The target is an acyl-CoA thioesterase from Pseudonocardiaceae, possibly a single domain of the full protein. The site is a face of β-strands with an adjoining loop, where charged side chains lie among small residues and glycines.

Target sequence: MSHTLTHRVPFADTDASGRIHWSSVFRWVELAEHELLRAAGVVDVGPFPRRAAEVSYLRGLAAGDEVEIRLDVVRTGRTSVTYGWQVTRDGEVCVEGGHTVVHVDGDGRPAPWPVPAAVSPGR

The binder is a 122-residue nanobody, numbered sequentially and not by an antibody scheme.

Starting sequence: QVQLQESGGGLVQAGGSLRLSCAASGSTSSINIMGWYRQAPGKEREFVATITDDGRINYADSVKGRFTISRDNAKNTVYLQMNSLKPEDTAVYYCAVQLRPTERSFRLERYWGQGTQVTVSS

Computed backbone of the complex, before any changes:
């Protein structure tokens, strides 16, 4: 499974350097993830805590830049999914990373992933 | 490891056409982005065009409407059809590929070809 979100970087996502705050990409990636979940019929995005994340910053991004965020499912477990993602500007990868999400029940305990989450094609 | 072999460069008169090809070999099952970049003498390497494995295409503004990128996923080959060539298109053209992330690595390697010369005479 994969999803692509287009996004124009707002000034609010930058820091004093004039480039994006290092944490801004997680909000963009989370939006792409929620769109993927909603398309699969999951409308309540609350029971999906984050377990781990990794990111590499390769090229700077600034307010007004138009980016694409591609999110891929790279591993599925019984109660978790690991996503890999890339943020590109004009075909160049600017930020890349991944994160693991756990599905939980009403008591906060790990529960089966609520929908099929097939690994992206070619893997 | 991915190896890239470019072909199709050469000398052409302004207004002419060339078609570049780049075949990827080795560990190709995880290739996501294939693309073309160019470097003219005395300039930095610049983006030309990219195509993803699901067909999303990006072009540099300077080539839109004149160049067409395409890809054959079964052959792991990317093509660049260059029409209405101008002298300012003269450069070494490089093929590049970017792999899809895996559960073992989110830091994605990009692989580069050796380059093929395109020369457009007036």
């Amino acid at each position: 499974m994969s999803h692509t979100l287009t996004h124009r970087v707002p000034f609010a996502d930058t820091d004093a350097s004039g480039r994006i705050h290092w944490s801004s990409v997680f909000r963009w990636v989370e939006l792409a993830e929620h769109e993927l979940l909603r398309a699969a019929g999951v409308v309540d995005v609350g029971p999906f805590p984050r377990r781990a994340a990794e990111v590499s910053y390769l090229r700077g991004l600034a307010a007004g830049d138009e980016v694409e965020i591609r999110l891929d499912v790279v591993r599925t477990g019984r109660t978790s999914v690991t996503y890999g993602w890339q943020v590109t500007r004009d075909g160049e990868v600017c930020v890349e990373g991944g994160h693991t999400v756990v599905h939980v029940d009403g008591d906060g305990r790990p529960a089966p992933w609520p929908v099929p989450a097939a690994v992206s094609p070619g893997r | 490891q991915v190896q890239l072999q470019e072909s199709g460069g050469g000398l052409v008169q302004a207004g002419g056409s060339l078609r570049l090809s780049c075949a990827a070999s080795g560990s190709t099952s995880s290739i996501n982005i294939m693309g073309w970049y160019r470097q003219a003498p005395g300039k930095e390497r610049e983006f030309v065009a990219t195509i993803t494995d699901d067909g999303r295409i990006n072009y540099a503004d300077s080539v839109k409407g004149r160049f067409t990128i395409s890809r054959d996923n079964a052959k792991n080959t990317v093509y660049l059809q260059m029409n209405s060539l101008k002298p300012e298109d003269t450069a070494v053209y490089y093929c590049a590929v970017q792999l899809r992330p895996t559960e073992r690595s989110f830091r994605l390697e990009r692989y580069w070809g050796q380059g093929t010369q395109v020369t457009v005479s007036s």

All structures and binding effects here are computed, and none has been tested at the bench. The starting nanobody has no reliable modeled position on the target. Each round modifies the running best, and its replacements are kept only if the prediction improves.

Round 1 makes T28D in CDR1 and R107K in CDR3, neither of which has prior contacts to judge by. Predicted affinity increases, and the pair becomes the running best. The nanobody now settles on the site, with K107 grazing target S56 and E96 and D28 making no lasting contact. Such sparse contacts do not explain the gain.

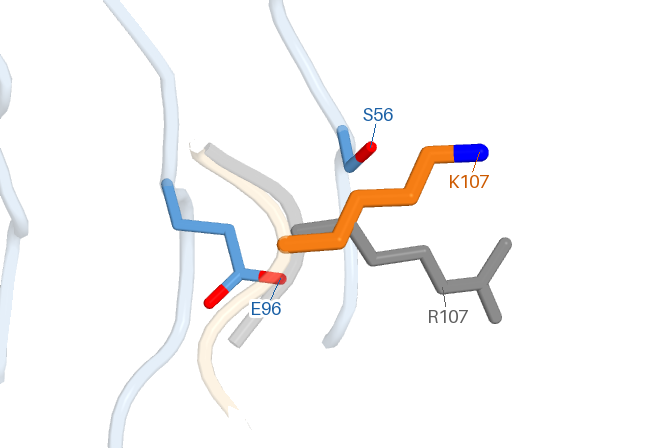
R107K is shown near target S56 and E96, with the old side chain gray, the new one orange and target residues blue. These views use one predicted model apiece and draw its polar contacts as dashes; some don't hold up in repeat predictions, and the text doesn't count them.

Round 2 tries F106I and L108I in CDR3. F106 lies against target E54, T82, G84, G97 and G98, while L108 rests on target Q86 and hydrogen-bonds through its backbone to E96. Predicted affinity decreases sharply, and the model no longer places the binder with confidence. Glycines leave a strand surface open to a flat ring, and two β-branched side chains may fit this stretch poorly.

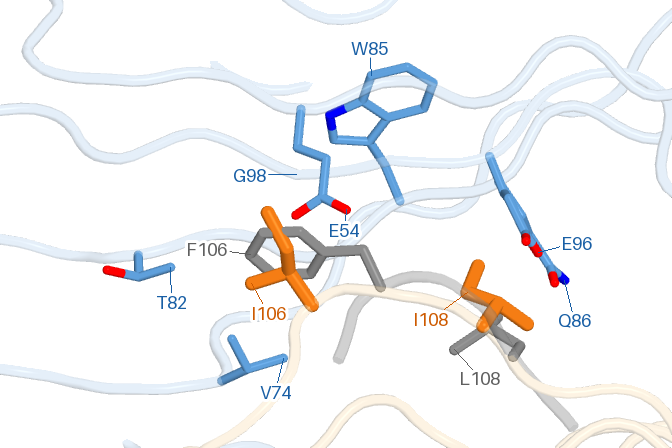
F106I and L108I are shown with target E54, T82, Q86, E96 and G98.

Round 3 pairs S29D in CDR1 with R100V in CDR3. S29 has no consistent partner, whereas R100 forms a salt bridge with target D72 and sits near the like-charged R70. The pair is predicted to diminish binding greatly, leaving no dependable pose. Losing a long, positive side chain could be responsible, though the added aspartate may contribute.

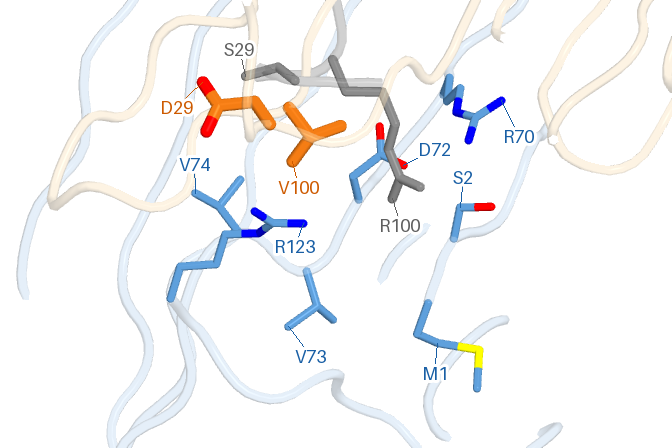
R100V and S29D are shown with target residues including R70, D72 and V74.

Round 4 combines R100S with D54G in CDR2, removing the same arginine and an aspartate that just reaches target R70. Predicted affinity again decreases steeply, and the docking becomes uncertain. A short, neutral residue at binder position 100 is common to both setbacks, but glycine could also loosen CDR2.

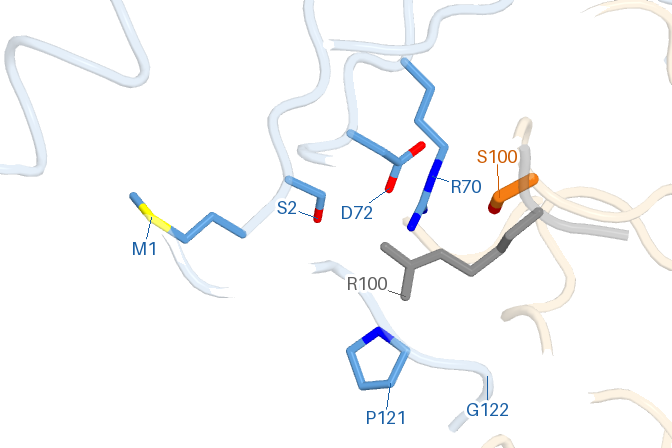
R100S is shown with target residues including R70 and D72.

In round 5 the replacements are N32L in CDR1 and K107R. N32 lies against target R70 and hydrogen-bonds to it and to Q86, while K107 skims target S56 and E96. Together they are predicted to diminish binding severely, and no convincing pose remains. Leucine cannot make those side-chain hydrogen bonds, but the pair also undoes part of round 1, so the cause is unclear.

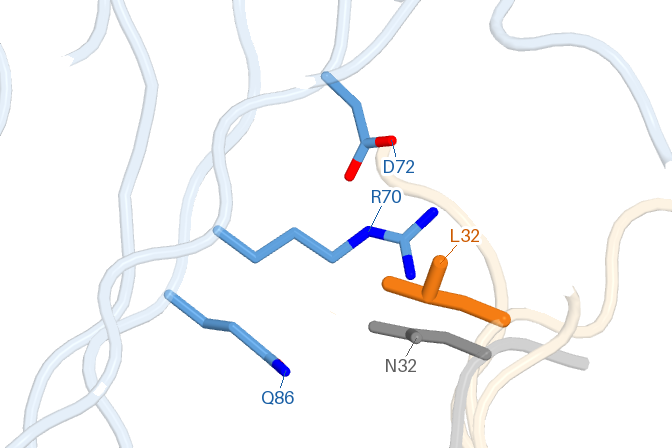
N32L is shown with target R70, D72 and Q86.

Round 6 makes a single CDR3 replacement, Q98R, where the glutamine lightly touches target Q86, V93 and E96. This is predicted to boost binding, and it joins the running best. R98 lies against target V93, and binder K107 now rests on target E96. Arginine's long aliphatic stem probably suits the valine, and its charge may suit the acidic surroundings.

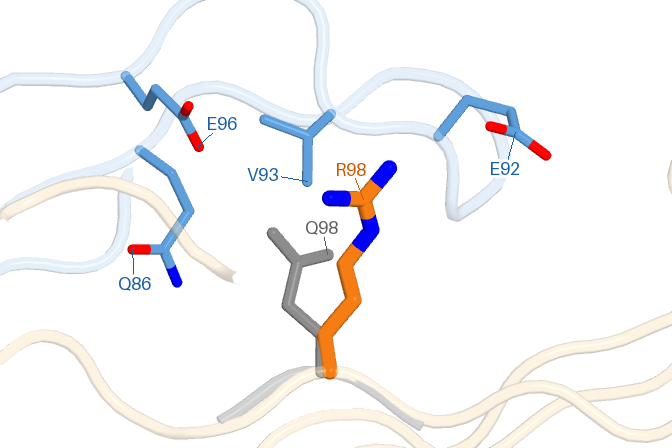
Q98R is shown with target Q86, E92, V93 and E96.

Round 7 introduces N58F in CDR2 and L108F. N58 sits against the target loop at D90 and G91, and L108 still engages target Q86 and E96. Predicted affinity decreases. F58 keeps the loop contacts, while F108 spreads over target R70, D72, G84, W85 and Q86 but lacks the backbone bond to E96. Binder F47 gains contact with target E92, and R98 a salt bridge with E96. However, binder N32 loses its hydrogen bond to target R70, E103 its salt bridge with R75, and F106 its contact with G84. The added bulk seems to shift the interface at a net cost.

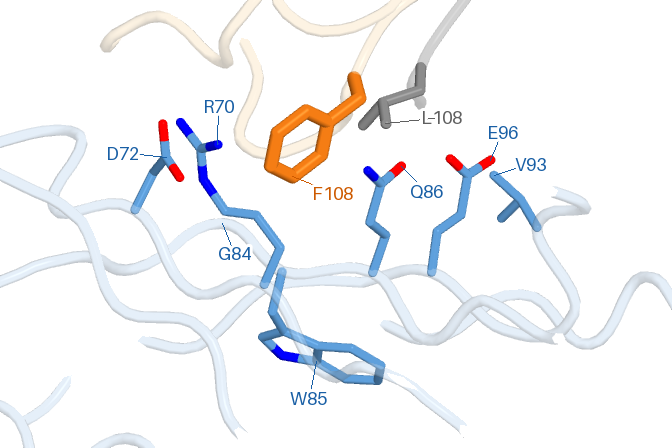
L108F is shown with target R70, D72, G84, W85, Q86 and E96.

Round 8 revisits N32L, now with S105N in CDR3. N32 leans on and hydrogen-bonds to target R70, and S105 has no regular contact. Predicted affinity increases, so both are carried forward. L32 only brushes target R70 and Q86, N105 finds no partner, and binder R100 gains contact with target S120. The source of the gain is obscure, but the N32 hydrogen bond is evidently dispensable in this background.

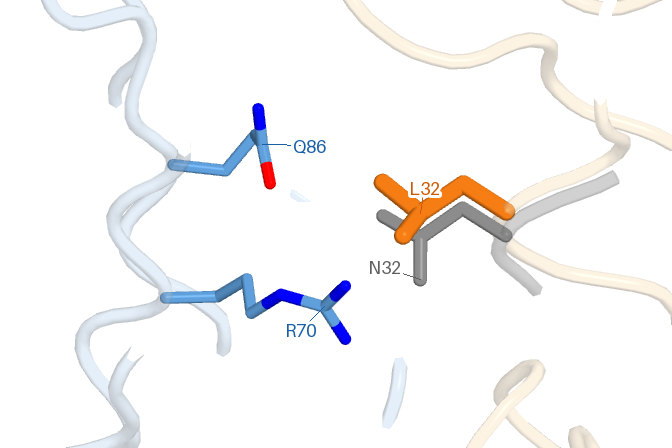
N32L is shown beside target R70 and Q86.

Round 9 tests F106L and L108W, changing the ring over the target's glycines and the leucine on target Q86. The prediction is a large decrease in affinity, without a well-defined complex. Leucine may cover the flat patch less well, and tryptophan may be too bulky for its place.

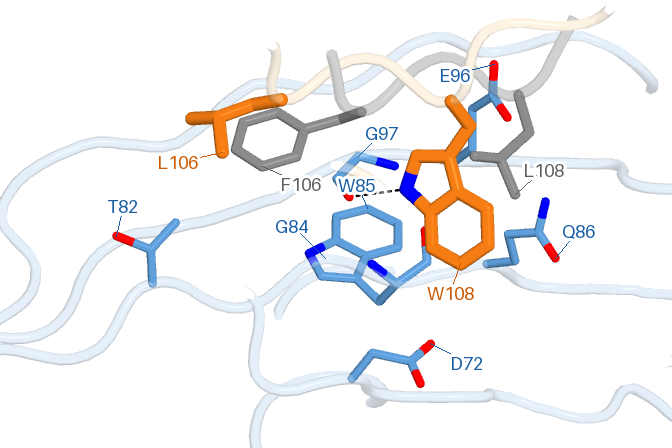
F106L and L108W are shown with target T82, G84, Q86, E96 and G97.

Round 10 makes S30T and I33T in CDR1. S30 scarcely reaches target G122, and I33 has no persistent target contact. These replacements are predicted to diminish binding heavily, and the binder loses its settled position. The contacts offer no explanation, although I33 might support the nanobody's own loops.

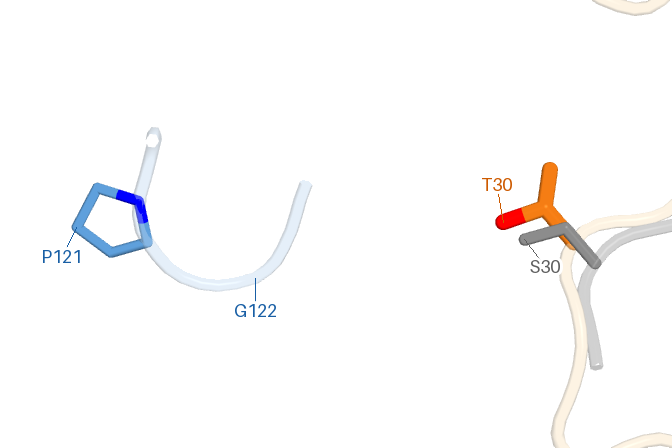
S30T is shown near target P121 and G122.

Round 11 combines N58S and R100K. By now N58 only grazes target E68 and G91, while R100 bridges to target D72, touches S120 and remains near R70. The combination is predicted to boost binding and becomes the running best. S58 nestles against target D90 and hydrogen-bonds to the backbone of G91. K100 stays near R70 but gives up the D72 and S120 contacts, so that salt bridge is not essential. A small hydroxyl side chain plausibly fits the loop better, though the two effects cannot be separated.

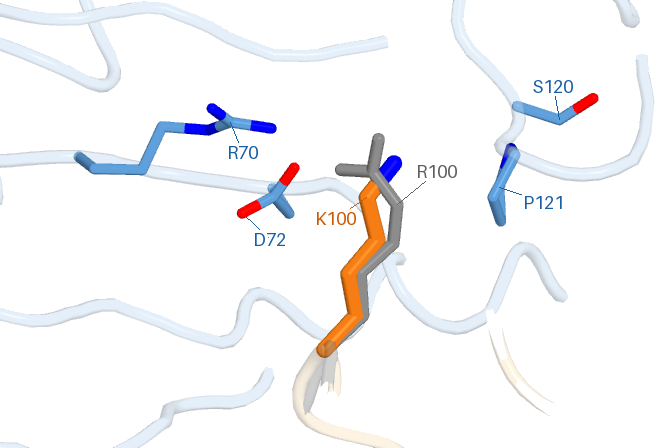
R100K is shown with target R70, D72, S120 and P121.

Round 12 tries D53S and S58N, both in CDR2. D53 forms a salt bridge with target R70, and S58 holds the target loop at D90 and G91. Predicted affinity decreases markedly, with no trustworthy pose. Earlier designs dock with N58, which makes the lost charge the likelier cause.

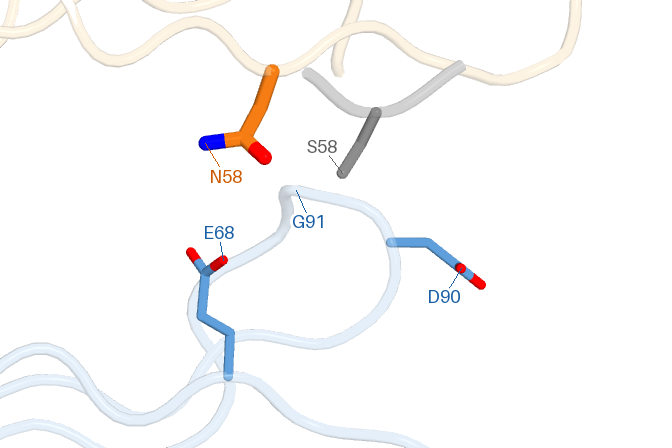
S58N is shown with target E68, D90 and G91.

Round 13 makes L108Y and R110T in CDR3. L108 has its usual contacts with target Q86 and E96, and R110 makes glancing contact with target E92. A large decrease in predicted affinity follows, and the placement becomes unreliable. Every aromatic tried at binder position 108 has accompanied a decline, suggesting limited room, though each came with a second replacement.

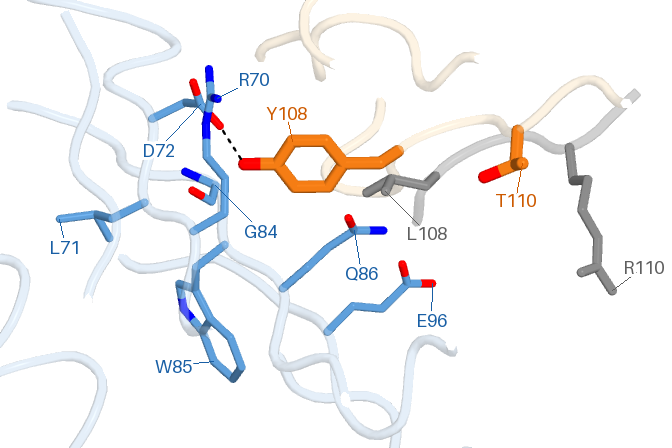
L108Y and R110T are shown with target R70, D72, W85, Q86 and E96.

Round 14 brings together F106I and K107R. F106 covers target E54, T82, G97 and G98, and K107 lies along target E96. The pair is predicted to diminish binding, although the complex holds. R107 keeps the E96 contact, and I106 keeps all but T82. Isoleucine's shorter reach may matter, as may the return to arginine.

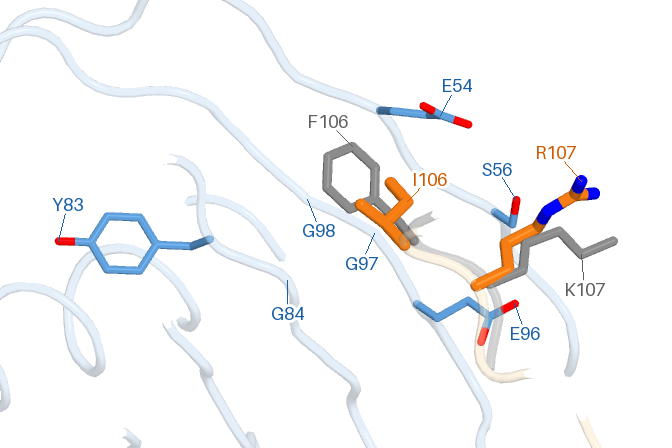
F106I and K107R are shown with target E54, S56, E96, G97 and G98.

Round 15 tests L32F and F106Y. L32 is at the edge of contact with target R70 and Q86, and F106 occupies its glycine-rich patch. Predicted affinity decreases substantially. Yet F32 sits more fully against R70 and Q86, and Y106 retains all the phenylalanine's partners. The contacts do not account for the loss, but crowding or a poorly accommodated hydroxyl is possible.

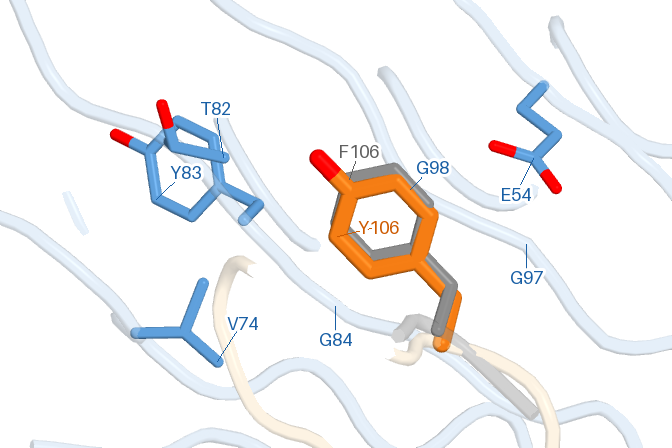
F106Y is shown with target E54, T82, G97 and G98.

Round 16 changes only T102I, at a CDR3 residue that brushes target V74. This is predicted to diminish binding. I102 gets no better hold on the valine, binder S58 loses its contact with target D90, and binder R110 approaches the like-charged target R59. The larger side chain may nudge the binder without gaining any hydrophobic contact.

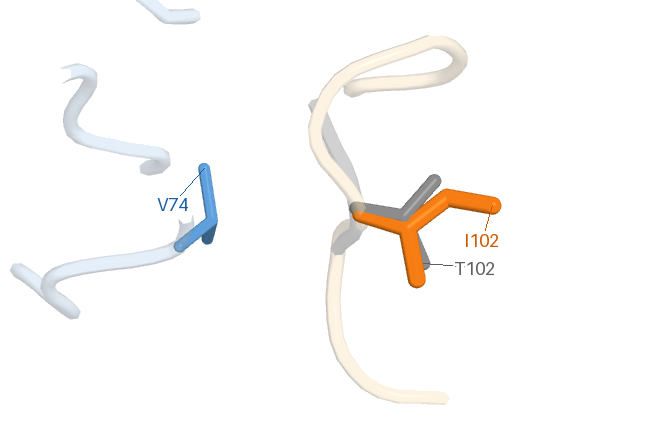
T102I is shown beside target V74.

Round 17 pairs D54T with R98I. Binder D54 now forms its own salt bridge with target R70, and R98 lies on target V93. Predicted affinity decreases strongly, and the pose is no longer secure. Threonine cannot supply the negative charge, and isoleucine lacks arginine's reach and charge, so either could be responsible.

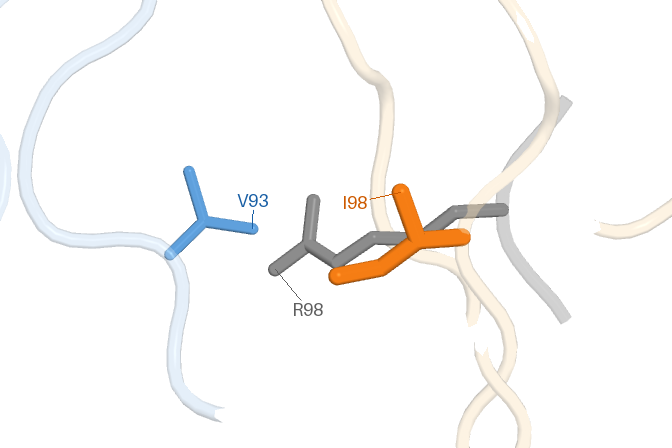
R98I is shown beside target V93.

Round 18 makes D53S alone, removing one of the binder's salt bridges with target R70. It is predicted to diminish binding drastically, and the model finds no stable placement. This replacement is therefore enough to account for round 12, and the likely reason is that R70 needs a carboxylate here, even with binder D54 present.

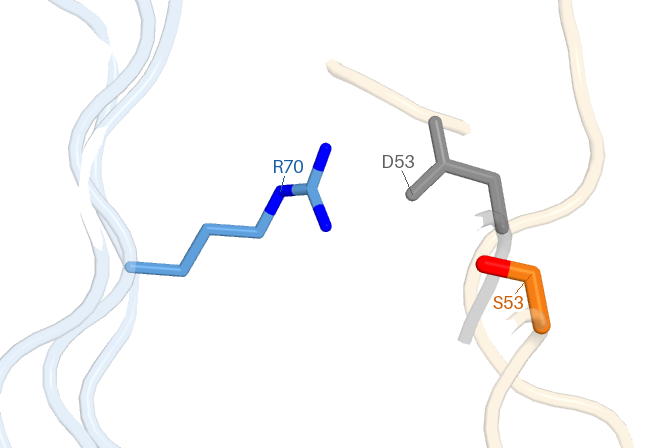
D53S is shown beside target R70.

The best design overall is that of round 11, carrying T28D, N32L, N58S, Q98R, R100K, S105N and R107K. Its predicted affinity is far above that of the start, though confidence in the modeled interface is only moderate.

Final sequence: QVQLQESGGGLVQAGGSLRLSCAASGSDSSILIMGWYRQAPGKEREFVATITDDGRISYADSVKGRFTISRDNAKNTVYLQMNSLKPEDTAVYYCAVRLKPTERNFKLERYWGQGTQVTVSS

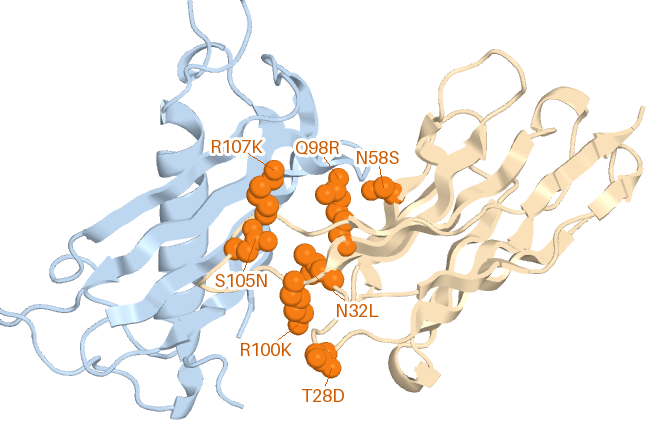
The final complex is shown with the target pale blue, the binder pale orange and side chains that differ from the start as orange spheres.

For this target, the predictions favor complementary charges around a closely fitted CDR3. In CDR2, binder D53 and D54 pair with target R70, with the clearest evidence for D53. Binder R56 pairs with target E68, and a small polar residue at binder position 58 meets the D90–G91 loop. Framework Y37 hydrogen-bonds to target E92 and F47 rests on that loop, though neither they nor R56 were varied.

In CDR3, the predictions favor phenylalanine at 106 over the target's glycines, and leucine at 108 against target Q86 with its backbone bonded to E96. They also favor arginine at 98 on target V93 and lysines at 100 and 107. Binder P101 on target V74 and G84, and E103 paired with target R75, remain unchanged throughout.

The models argue against neutralizing binder D53 or putting isoleucine at 102. Less certainly, because these came in pairs, they disfavor replacing binder D54 or F106, short neutral residues at 100, and aromatics or isoleucine at 108.